The target is a DUF1844 domain-containing protein from an Acidobacteriota bacterium, possibly a single domain of it.

Target sequence: MADQPQITFTLFVLSLAASAEIHLGSLPPPGSDKPQPPNLKAASHLIEVLAMLKDKTSGNLDEDEERRVDSVLYDLRLRFVEASGGEKRVVEP

Starting antibody Fv, numbered sequentially along each chain: VH: EVQLLESGGGLVQPGGSLRLSCAASGFNFDYYTMSWVRQAPGKGLEWVSAIEGLSGKTYYADSVKGRFTISRDNSKNTLYLQMNSLRAEDTAVYYCAKEDVKSETFDFWGQGTLVTVSS VL: DIVMTQSPDSLAVSLGERATINCKSSQSLYIKSRERYMLAWYQQKPGQPPKLLIYWASTRASGVPDRFSGSGSGTDFTLTISSLQAEDVAVYYCQQNVKTPYTFGQGTKVEIK

Here is the predicted structure of the unmutated complex.
């Protein structure tokens, strides 16, 4: 029996993150085995949505929620820059 | 390859205004947080302001809030600092600095431009 | 604001000897989402802009010689130059990037004895 999971802030953040990763070419879309070419406009839009959600929820998140949205934004921004071809040599010894 | 070149510094009277520019090249400017960091003569480093790449969200040190405005023009790969109501304590070399996404530190700095606020 | 305090203010070291610079923060620099201490070290040679040496308290930036190392945790951090070279004469700054305003230590001037 497939139960409908409770919608939580963390699950919502993770769903938006997964959508951004599909647009970054890091994950294949549902029903496909292969990632698609990056759509940087769509990816950046979702990253901005997540940044806005973090800003609007400031002071209302528990410790795990705050850590999760911070981590998701950091990871997505890093992957965004890598997909754009712009940053790798700055952080590589 | 990454290059940051500040301009617009000079001598100005107290209460005056200046606009600093920082021309950026060698990276995808649009995606990176940029900062202004200043150094008064013979003194240490003081962070002044930052602007995020994608969101355009701005941040200011309390010492400049309400007087300075950071902005960017991504079509020109240029960072700006509008400085109004200048005071003697604003006298400094102003550096443009790029934030690295992974480390979240200032990995590249310009050569700086001198602002002198004096009667 | 997070206050960053360096010691000593200046340091004279013979060529080839060890230089040690301490940095103390007014609160922990650990960020759970990063699992890192958000502490950086910069070198500023006379007449030049600052240059990133160390990030995450102990990670050398690209192109930084092995003689530079960072250590520490919590609120107490150290930059070590294991064998001082003539080109290492500079002012060294620690910096926290935990939250705005980003703050620097007052600087430590390193000279040849």
């Amino acid at each position: 029996m497939a139960d409908q999971p409770q919608i939580t802030f963390t699950l919502f953040v993770l769903s938006l993150a997964a959508s951004a990763e599909i647009h970054l070419g890091s994950l294949p879309p549902p029903g496909s085995d292969k990632p698609q070419p990056p759509n940087l406009k769509a990816a950046s839009h979702l990253i901005e949505v997540l940044a806005m959600l973090k800003d609007k929820t400031s002071g209302n998140l528990d410790e795990d929620e705050e850590r999760r949205v911070d981590s998701v934004l950091y990871d997505l921004r890093l992957r965004f820059v890598e997909a754009s071809g712009g940053e790798k040599r700055v952080v590589e010894p | 390859e990454v290059q940051l070149l500040e301009s617009g510094g000079g001598l100005v009277q107290p209460g005056g205004s200046l606009r600093l520019s920082c021309a950026a090249s060698g990276f995808n400017f649009d995606y990176y947080t940029m900062s202004w960091v200043r150094q008064a003569p013979g003194k240490g480093l003081e962070w002044v302001s930052a602007i995020e790449g994608l969101s355009g969200k701005t941040y200011y040190a309390d010492s400049v809030k309400g007087r300075f405005t950071i902005s960017r023009d991504n079509s020109k790969n240029t960072l700006y600092l509008q400085m109004n109501s200048l005071r003697a304590e604003d006298t400094a070399v102003y550096y443009c600095a790029k934030e690295d996404v992974k480390s979240e530190t200032f990995d590249f700095w310009g050569q700086g431009t001198l602002v002198t606020v004096s009667s | 604001d997070i206050v960053m305090t360096q010691s000593p203010d200046s340091l004279a070291v013979s060529l080839g000897e060890r230089a040690t610079i301490n940095c103390k923060s007014s609160q922990s620099l650990y960020i759970k989402s990063r699992e890192r201490y958000m502490l950086a070290w910069y070198q500023q040679k006379p007449g030049q802009p600052p240059k990133l040496l160390i990030y995450w308290a102990s990670t050398r930036a690209s192109g930084v010689p092995d003689r530079f190392s960072g250590s520490g945790s919590g609120t107490d951090f150290t930059l070590t130059i294991s064998s001082l070279q003539a080109e290492d004469v500079a002012v060294y700054y620690c910096q926290q990037n935990v939250k705005t305003p980003y703050t620097f230590g007052q600087g430590t001037k390193v000279e040849i004895k």

All structures and effects on binding described here are computed estimates, and none has been measured.

## Candidate 1

Heavy-chain Leu54Met and Val101Asp alter two hydrophobic contacts: Leu54 rests on target Phe80, and Val101 on target Arg77, Leu78 and Val81. Against the parent sequence, the pair is predicted to leave a much poorer binder, with no reliable binding position. Burying a carboxylate beside leucine and valine is probably costly, although the methionine may also contribute.

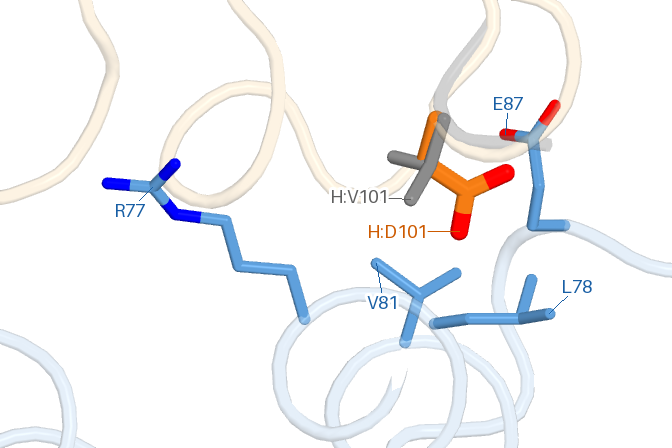
Heavy-chain Val101Asp overlaid on the parent pose near target Arg77, Leu78 and Val81, with the old side chain gray, the new one orange and target residues blue. Throughout, dashed lines are the polar contacts of just the one model drawn; the text counts only contacts that most of the models share.

## Candidate 2

The substitutions are heavy-chain Tyr31Glu, Lys102Arg and Glu104Phe. Tyr31 lies against target Phe80 and Ser84, while target Tyr74 forms a backbone hydrogen bond with Lys102 and touches Glu104. On this prediction, binding would be far weaker, and the complex is poorly defined. Losing the ring beside target Phe80 is one plausible cause.

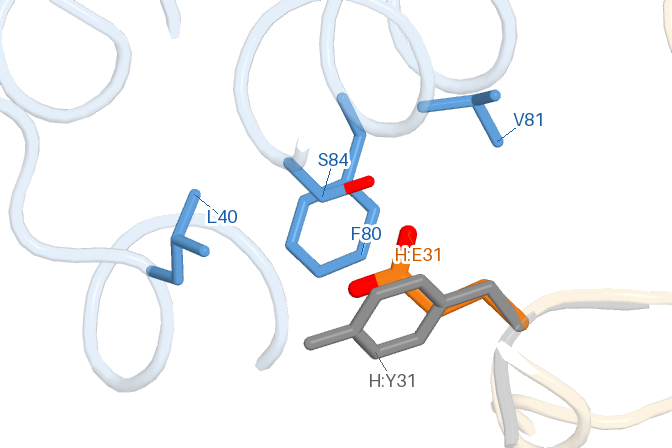
Heavy-chain Tyr31Glu overlaid on the parent pose near target Phe80, Val81 and Ser84.

## Candidate 3

Heavy-chain Phe27Gly, Asn28Tyr and Tyr32Gln all fall in CDR-H1. Phe27 has no steady target contact, Asn28 grazes target Ser84 to Gly86, and Tyr32 covers target Val81. The set is expected to weaken the complex. The new residues only brush the target around Glu87, and position 32 no longer packs against Val81. Glycine may also loosen the binder's loop.

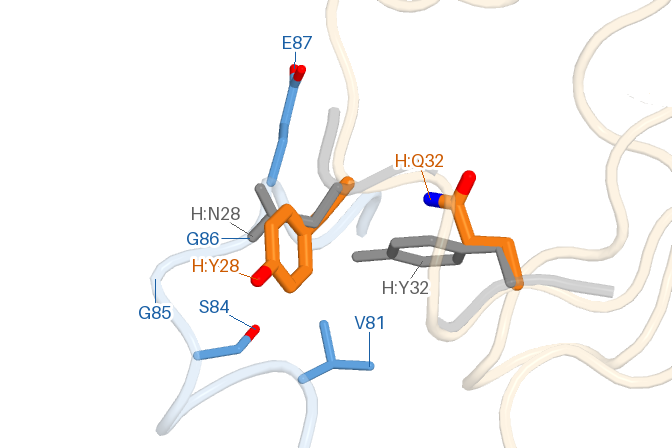
Heavy-chain Asn28Tyr and Tyr32Gln near target Val81, Ser84 and Glu87.

## Candidate 4

Heavy-chain Leu54Lys replaces the leucine on target Phe80. Light-chain Lys32Ser replaces a lysine that forms a salt bridge with target Glu63 and lies along target Arg67. Once both are made, the predicted interaction is strengthened, and this candidate becomes the parent sequence.

Heavy-chain Lys54 now lies against target Glu48, where its positive charge may be welcome. Light-chain Ser32 gives up the salt bridge but still touches target Arg67, perhaps relieving repulsion between like charges. Neither substitution can be credited alone.

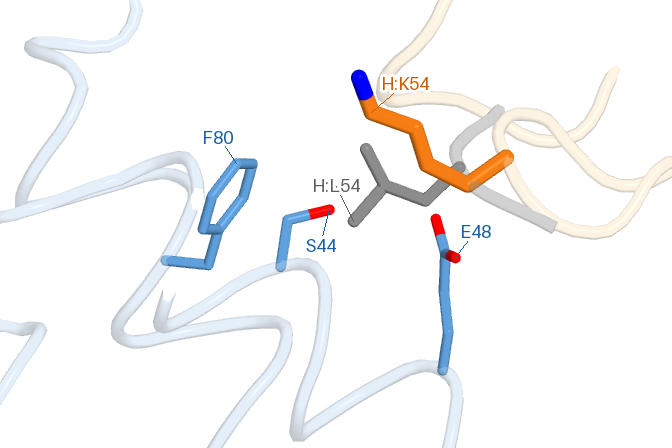
Heavy-chain Leu54Lys with target Ser44, Glu48 and Phe80.

## Candidate 5

Heavy-chain Glu104Gln and light-chain Ser32Thr change the residues touching target Tyr74 and Arg67, respectively. Compared with the parent sequence, the predicted binder is much poorer and has no dependable placement. Both changes are conservative, so the loss suggests sensitivity to the glutamate's charge, the serine's small size, or both.

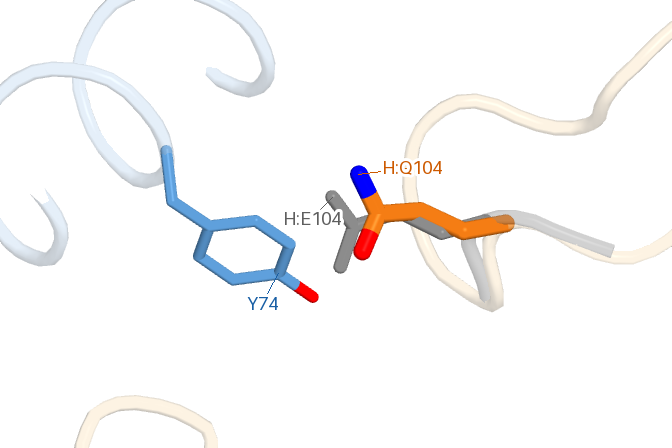
Heavy-chain Glu104Gln beside target Tyr74.

## Candidate 6

Heavy-chain Asn28Glu changes a residue that now touches target Arg89, and light-chain Ile31Lys changes one with no steady target contact. Binding is predicted to be far weaker, with the antibody's position left uncertain. The contacts do not explain this, since glutamate would seem a reasonable neighbor for arginine.

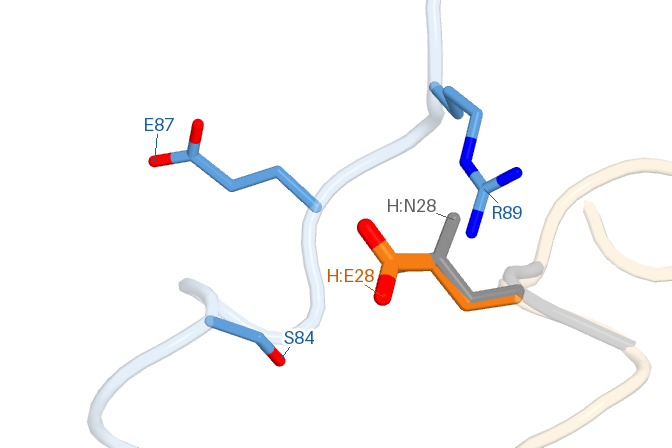
Heavy-chain Asn28Glu overlaid on the parent pose near target Ser84, Glu87 and Arg89.

## Candidate 7

Heavy-chain Lys57Arg and Glu104Asp accompany light-chain Ser32Met. Lys57 forms a salt bridge with target Asp55, while Glu104 and Ser32 meet target Tyr74 and Arg67. These substitutions are expected to weaken the complex greatly, and no clear binding mode emerges. Every charge is retained, which suggests that side-chain length and shape matter.

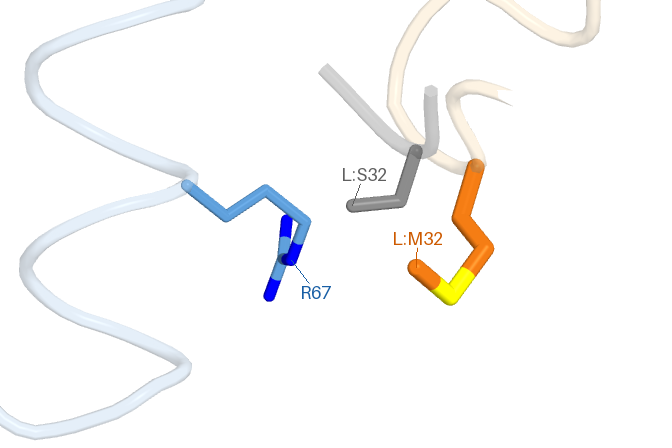
Light-chain Ser32Met overlaid on the parent pose beside target Arg67.

## Candidate 8

Heavy-chain Lys57Ile replaces the partner of target Asp55, alongside light-chain Ser33Asn and Arg34Trp. Ser33 nestles against target Arg67, Asp70 and Ser71; Arg34 hydrogen-bonds to the backbone of target Asp70 and leans on Tyr74. With these changes, the modelled interaction is severely undermined and its geometry unresolved. Removing two positive charges near target aspartates may be responsible, as may crowding at light-chain position 33.

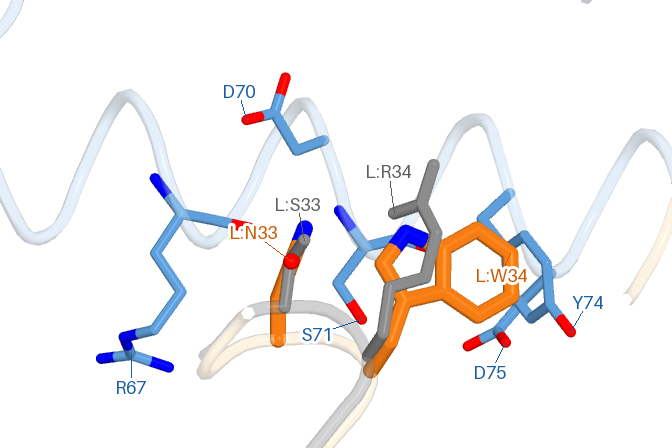
Light-chain Arg34Trp and Ser33Asn overlaid on the parent pose near target Arg67, Asp70, Ser71 and Tyr74.

## Candidate 9

Heavy-chain Asn28His and Val101Thr are combined with light-chain Arg34Lys. The original residues contact, respectively, target Arg89, the patch around Leu78, and Asp70 and Tyr74. The result is predicted to be a much poorer binder than the parent sequence, without a settled orientation. Threonine matches valine's shape but brings a hydroxyl to a largely nonpolar patch, and lysine lacks arginine's flat hydrogen-bonding group; either could matter.

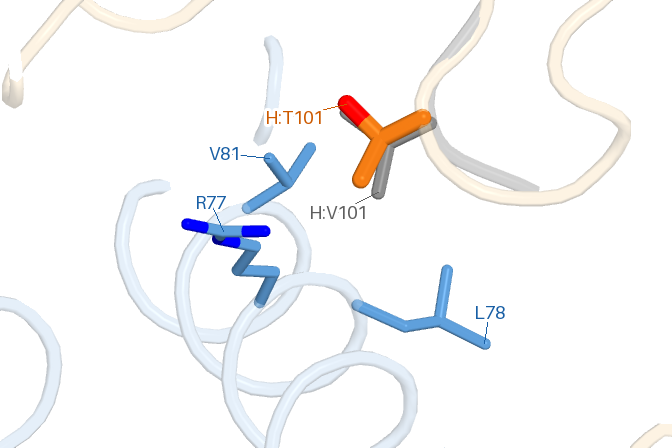
Heavy-chain Val101Thr overlaid on the parent pose near target Arg77, Leu78 and Val81.

## Candidate 10

Heavy-chain Lys54Tyr and Glu104Lys replace the residues against target Glu48 and Tyr74. On this prediction, binding would fall sharply, and no credible arrangement is found. Charge reversal at position 104 is a reasonable suspect, as every candidate altering that glutamate so far has fared badly, but the tyrosine's effect cannot be separated.

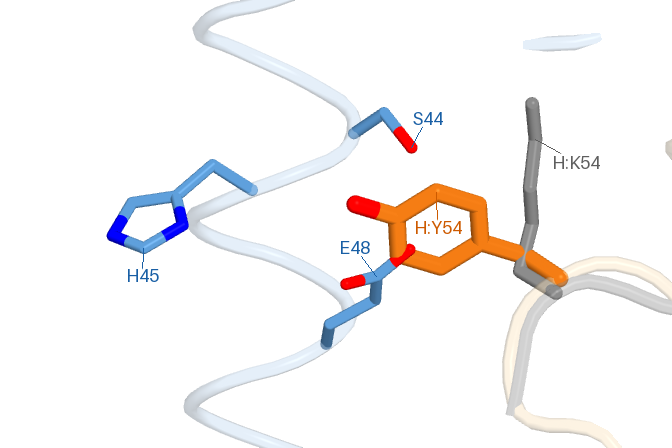
Heavy-chain Lys54Tyr overlaid on the parent pose near target Ser44, His45 and Glu48.

## Candidate 11

Heavy-chain Val101Ala and Lys102Tyr accompany light-chain Ser32Lys, which restores the starting residue beside target Arg67. Val101 covers target Arg77, Leu78 and Val81, and Lys102 now touches Leu78 as well as bonding to Tyr74. A much weaker complex is expected, and its structure remains uncertain. Alanine probably underfills the valine's site, while the other substitutions may disturb packing or return an unfavorable charge.

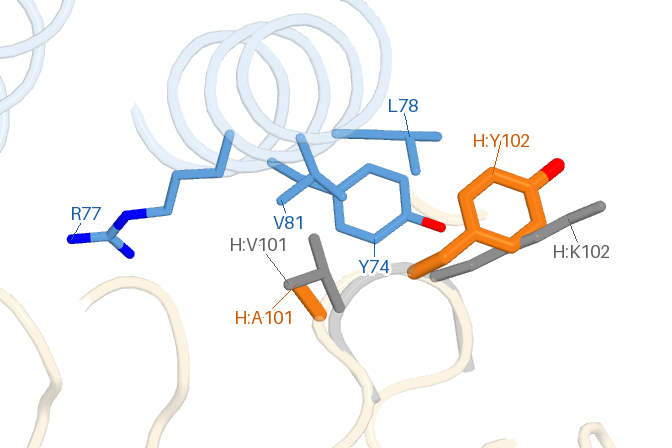
Heavy-chain Lys102Tyr and Val101Ala overlaid on the parent pose near target Tyr74, Arg77, Leu78 and Val81.

## Candidate 12

Heavy-chain Tyr31Phe, Lys57Tyr and Val101Phe alter the contacts with target Phe80 and Ser84, with Asp55, and with the Leu78 patch, respectively. Once they are made, the predicted interaction is greatly undermined, leaving no trustworthy pose. Tyrosine cannot maintain the salt bridge, and phenylalanine may be too large for the valine's site despite being hydrophobic.

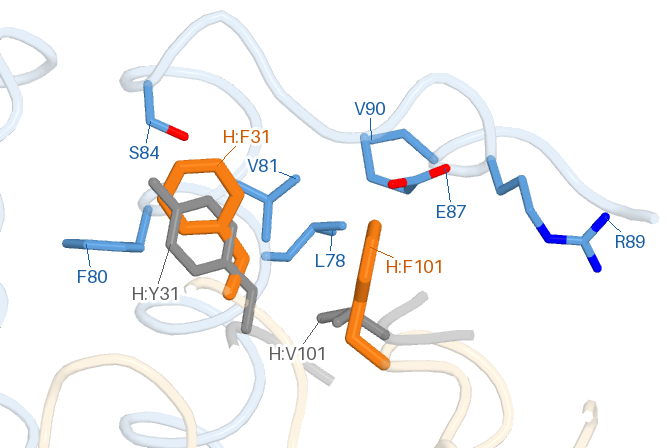
Heavy-chain Val101Phe and Tyr31Phe near target Leu78, Phe80, Val81 and Ser84.

## Candidate 13

Heavy-chain Asn28Asp changes the residue beside target Arg89, and heavy-chain Phe29Leu one without steady target contact. Against the parent sequence, the pair is predicted to give a far poorer binder that cannot be placed reliably. The contacts offer little explanation, though a shift in the shape of CDR-H1 is possible.

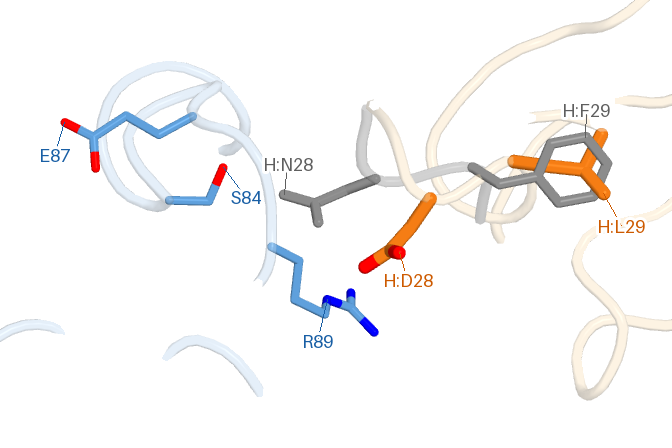
Heavy-chain Asn28Asp and Phe29Leu overlaid on the parent pose near target Ser84, Glu87 and Arg89.

## Candidate 14

Heavy-chain Asp30Glu lengthens a residue with no steady target contact, while heavy-chain Tyr31Arg replaces the ring against target Phe80 and Ser84. Predicted binding is much weaker, and the docking is ambiguous. As with glutamate at position 31, a flexible, charged side chain may be a poor partner for target Phe80.

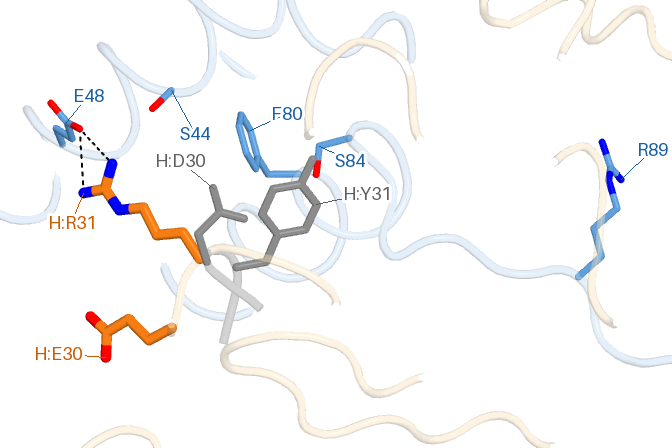
Heavy-chain Tyr31Arg and Asp30Glu near target Phe80, Ser84 and Arg89.

## Candidate 15

Heavy-chain Lys57Tyr again replaces the partner of target Asp55. Light-chain Ser32Trp and Ser33Gln enlarge the serines lying against target Arg67 and, for Ser33, Asp70 and Ser71. The set is expected to weaken the complex substantially, and no firm binding position results. Crowding against the target helix may compound the loss of the salt bridge.

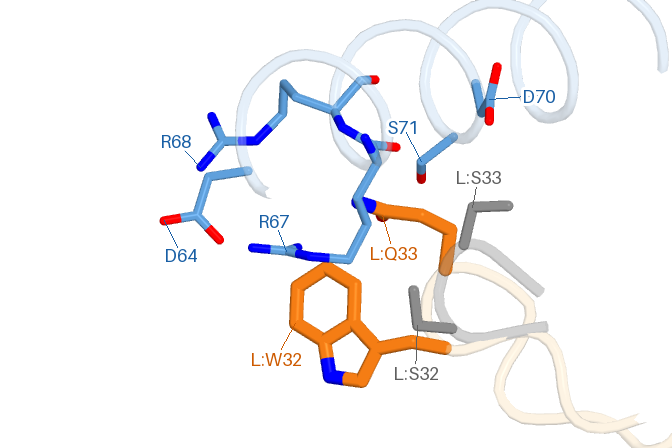
Light-chain Ser33Gln and Ser32Trp overlaid on the parent pose near target Arg67, Asp70 and Ser71.

## Candidate 16

Heavy-chain Lys54Phe replaces the lysine on target Glu48, and light-chain Ile31Lys and Tyr37Asn replace residues without steady target contacts. With all three in place, the modelled interaction is strengthened, and this candidate becomes the parent sequence.

Heavy-chain Phe54 packs against target Ser44, Ile47, Arg77 and Phe80, and light-chain Lys31 forms a salt bridge with target Asp70. Light-chain Asn37 remains out of steady contact. Elsewhere, heavy-chain Glu52 regains its starting salt bridge with target Arg77, while heavy-chain Tyr31 loses touch with target Ser84.

Hydrophobic burial and charge pairing plausibly explain the gain, though their shares are unknown. Ile31Lys was also present in candidate 6, so it does not guarantee improvement.

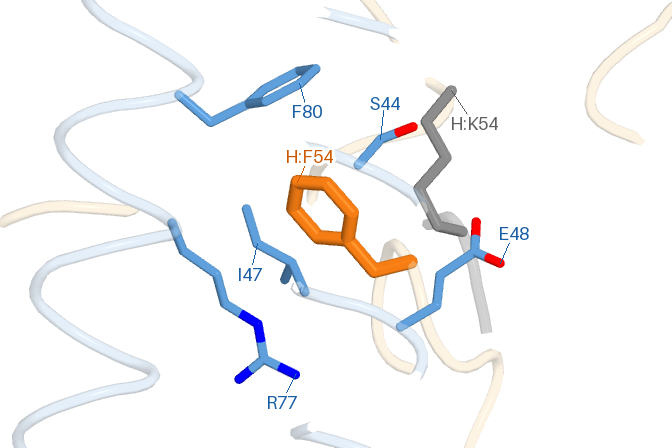
Heavy-chain Lys54Phe with target Ser44, Ile47, Glu48, Arg77 and Phe80.

## Candidate 17

Heavy-chain Asn28Glu and Phe29Leu revisit the residue touching target Arg89 and its neighbor, which has no steady target contact. Relative to the parent sequence, the binder is predicted to be essentially unchanged, and the pair is not carried forward. Neither new residue engages the target steadily, so the Arg89 contact appears dispensable here. Both substitutions occurred in much poorer candidates earlier, suggesting that their effects depend on the surrounding sequence.

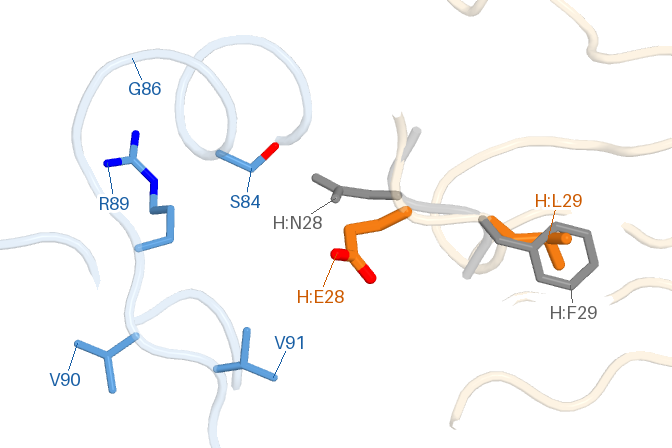
Heavy-chain Asn28Glu and Phe29Leu near target Ser84, Gly86 and Arg89.

## Candidate 18

Heavy-chain Tyr32His and Glu104Leu change the residues against target Val81 and Tyr74. On this prediction, binding would be far weaker. Both new side chains keep those contacts, but the salt bridge between light-chain Lys31 and target Asp70 disappears. The substitutions may shift how the antibody sits, so retaining local contacts need not preserve the wider interface.

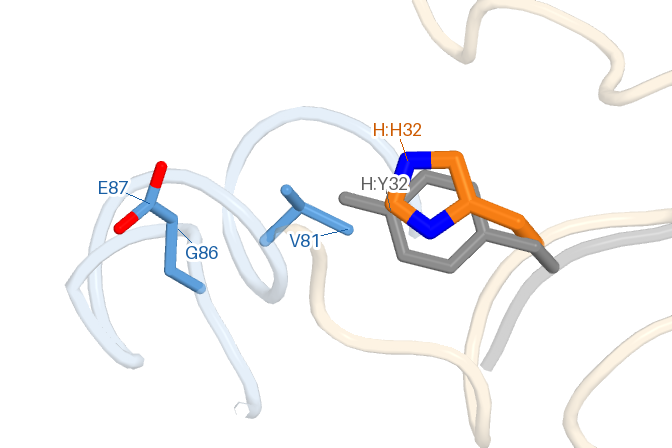
Heavy-chain Tyr32His near target Val81, Gly86 and Glu87.

## Final design and target preferences

The best design is candidate 16, which differs from the start by heavy-chain Leu54Phe and light-chain Ile31Lys, Lys32Ser and Tyr37Asn. It is predicted to bind far better than the starting antibody, with a confidently modelled interface.

Final sequence: VH: EVQLLESGGGLVQPGGSLRLSCAASGFNFDYYTMSWVRQAPGKGLEWVSAIEGFSGKTYYADSVKGRFTISRDNSKNTLYLQMNSLRAEDTAVYYCAKEDVKSETFDFWGQGTLVTVSS VL: DIVMTQSPDSLAVSLGERATINCKSSQSLYKSSRERNMLAWYQQKPGQPPKLLIYWASTRASGVPDRFSGSGSGTDFTLTISSLQAEDVAVYYCQQNVKTPYTFGQGTKVEIK

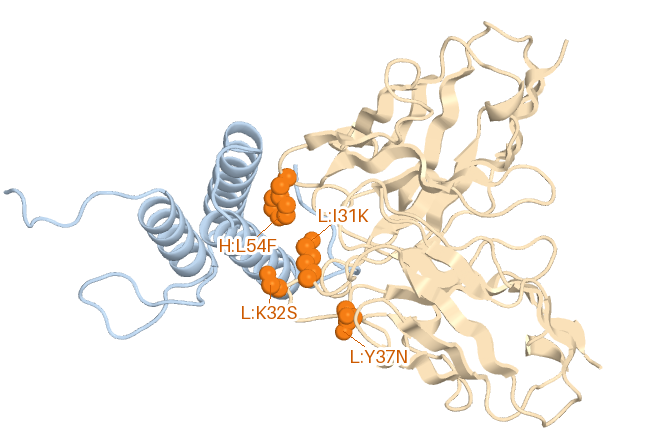
The final complex, with the target pale blue, the binder pale orange and side chains that differ from the start shown as orange spheres.

The predictions favor close packing on the target's helices. In the heavy chain, this means Phe54 against target Ile47 and Phe80, Tyr31 and Tyr32 on target Phe80 and Val81, and a compact, nonpolar Val101 against target Arg77, Leu78 and Val81. Target Tyr74 is met by heavy-chain Lys102 and Glu104 and light-chain Arg34.

They also favor complementary charges: heavy-chain Glu52 for target Arg77, heavy-chain Lys57 for target Asp55, and light-chain Lys31 and Arg34 for target Asp70. Small serines suit light-chain positions 32 and 33 beside target Arg67, with Ser33 also hydrogen-bonding to target Asp70.

The predictions argue against enlarging those serines, putting a charge at heavy-chain position 31, changing the size or polarity of heavy-chain Val101, or replacing heavy-chain Lys57, heavy-chain Glu104 or light-chain Arg34, even conservatively. Because every candidate combines substitutions, these preferences are inferred from recurring patterns, and no single residue's contribution is isolated.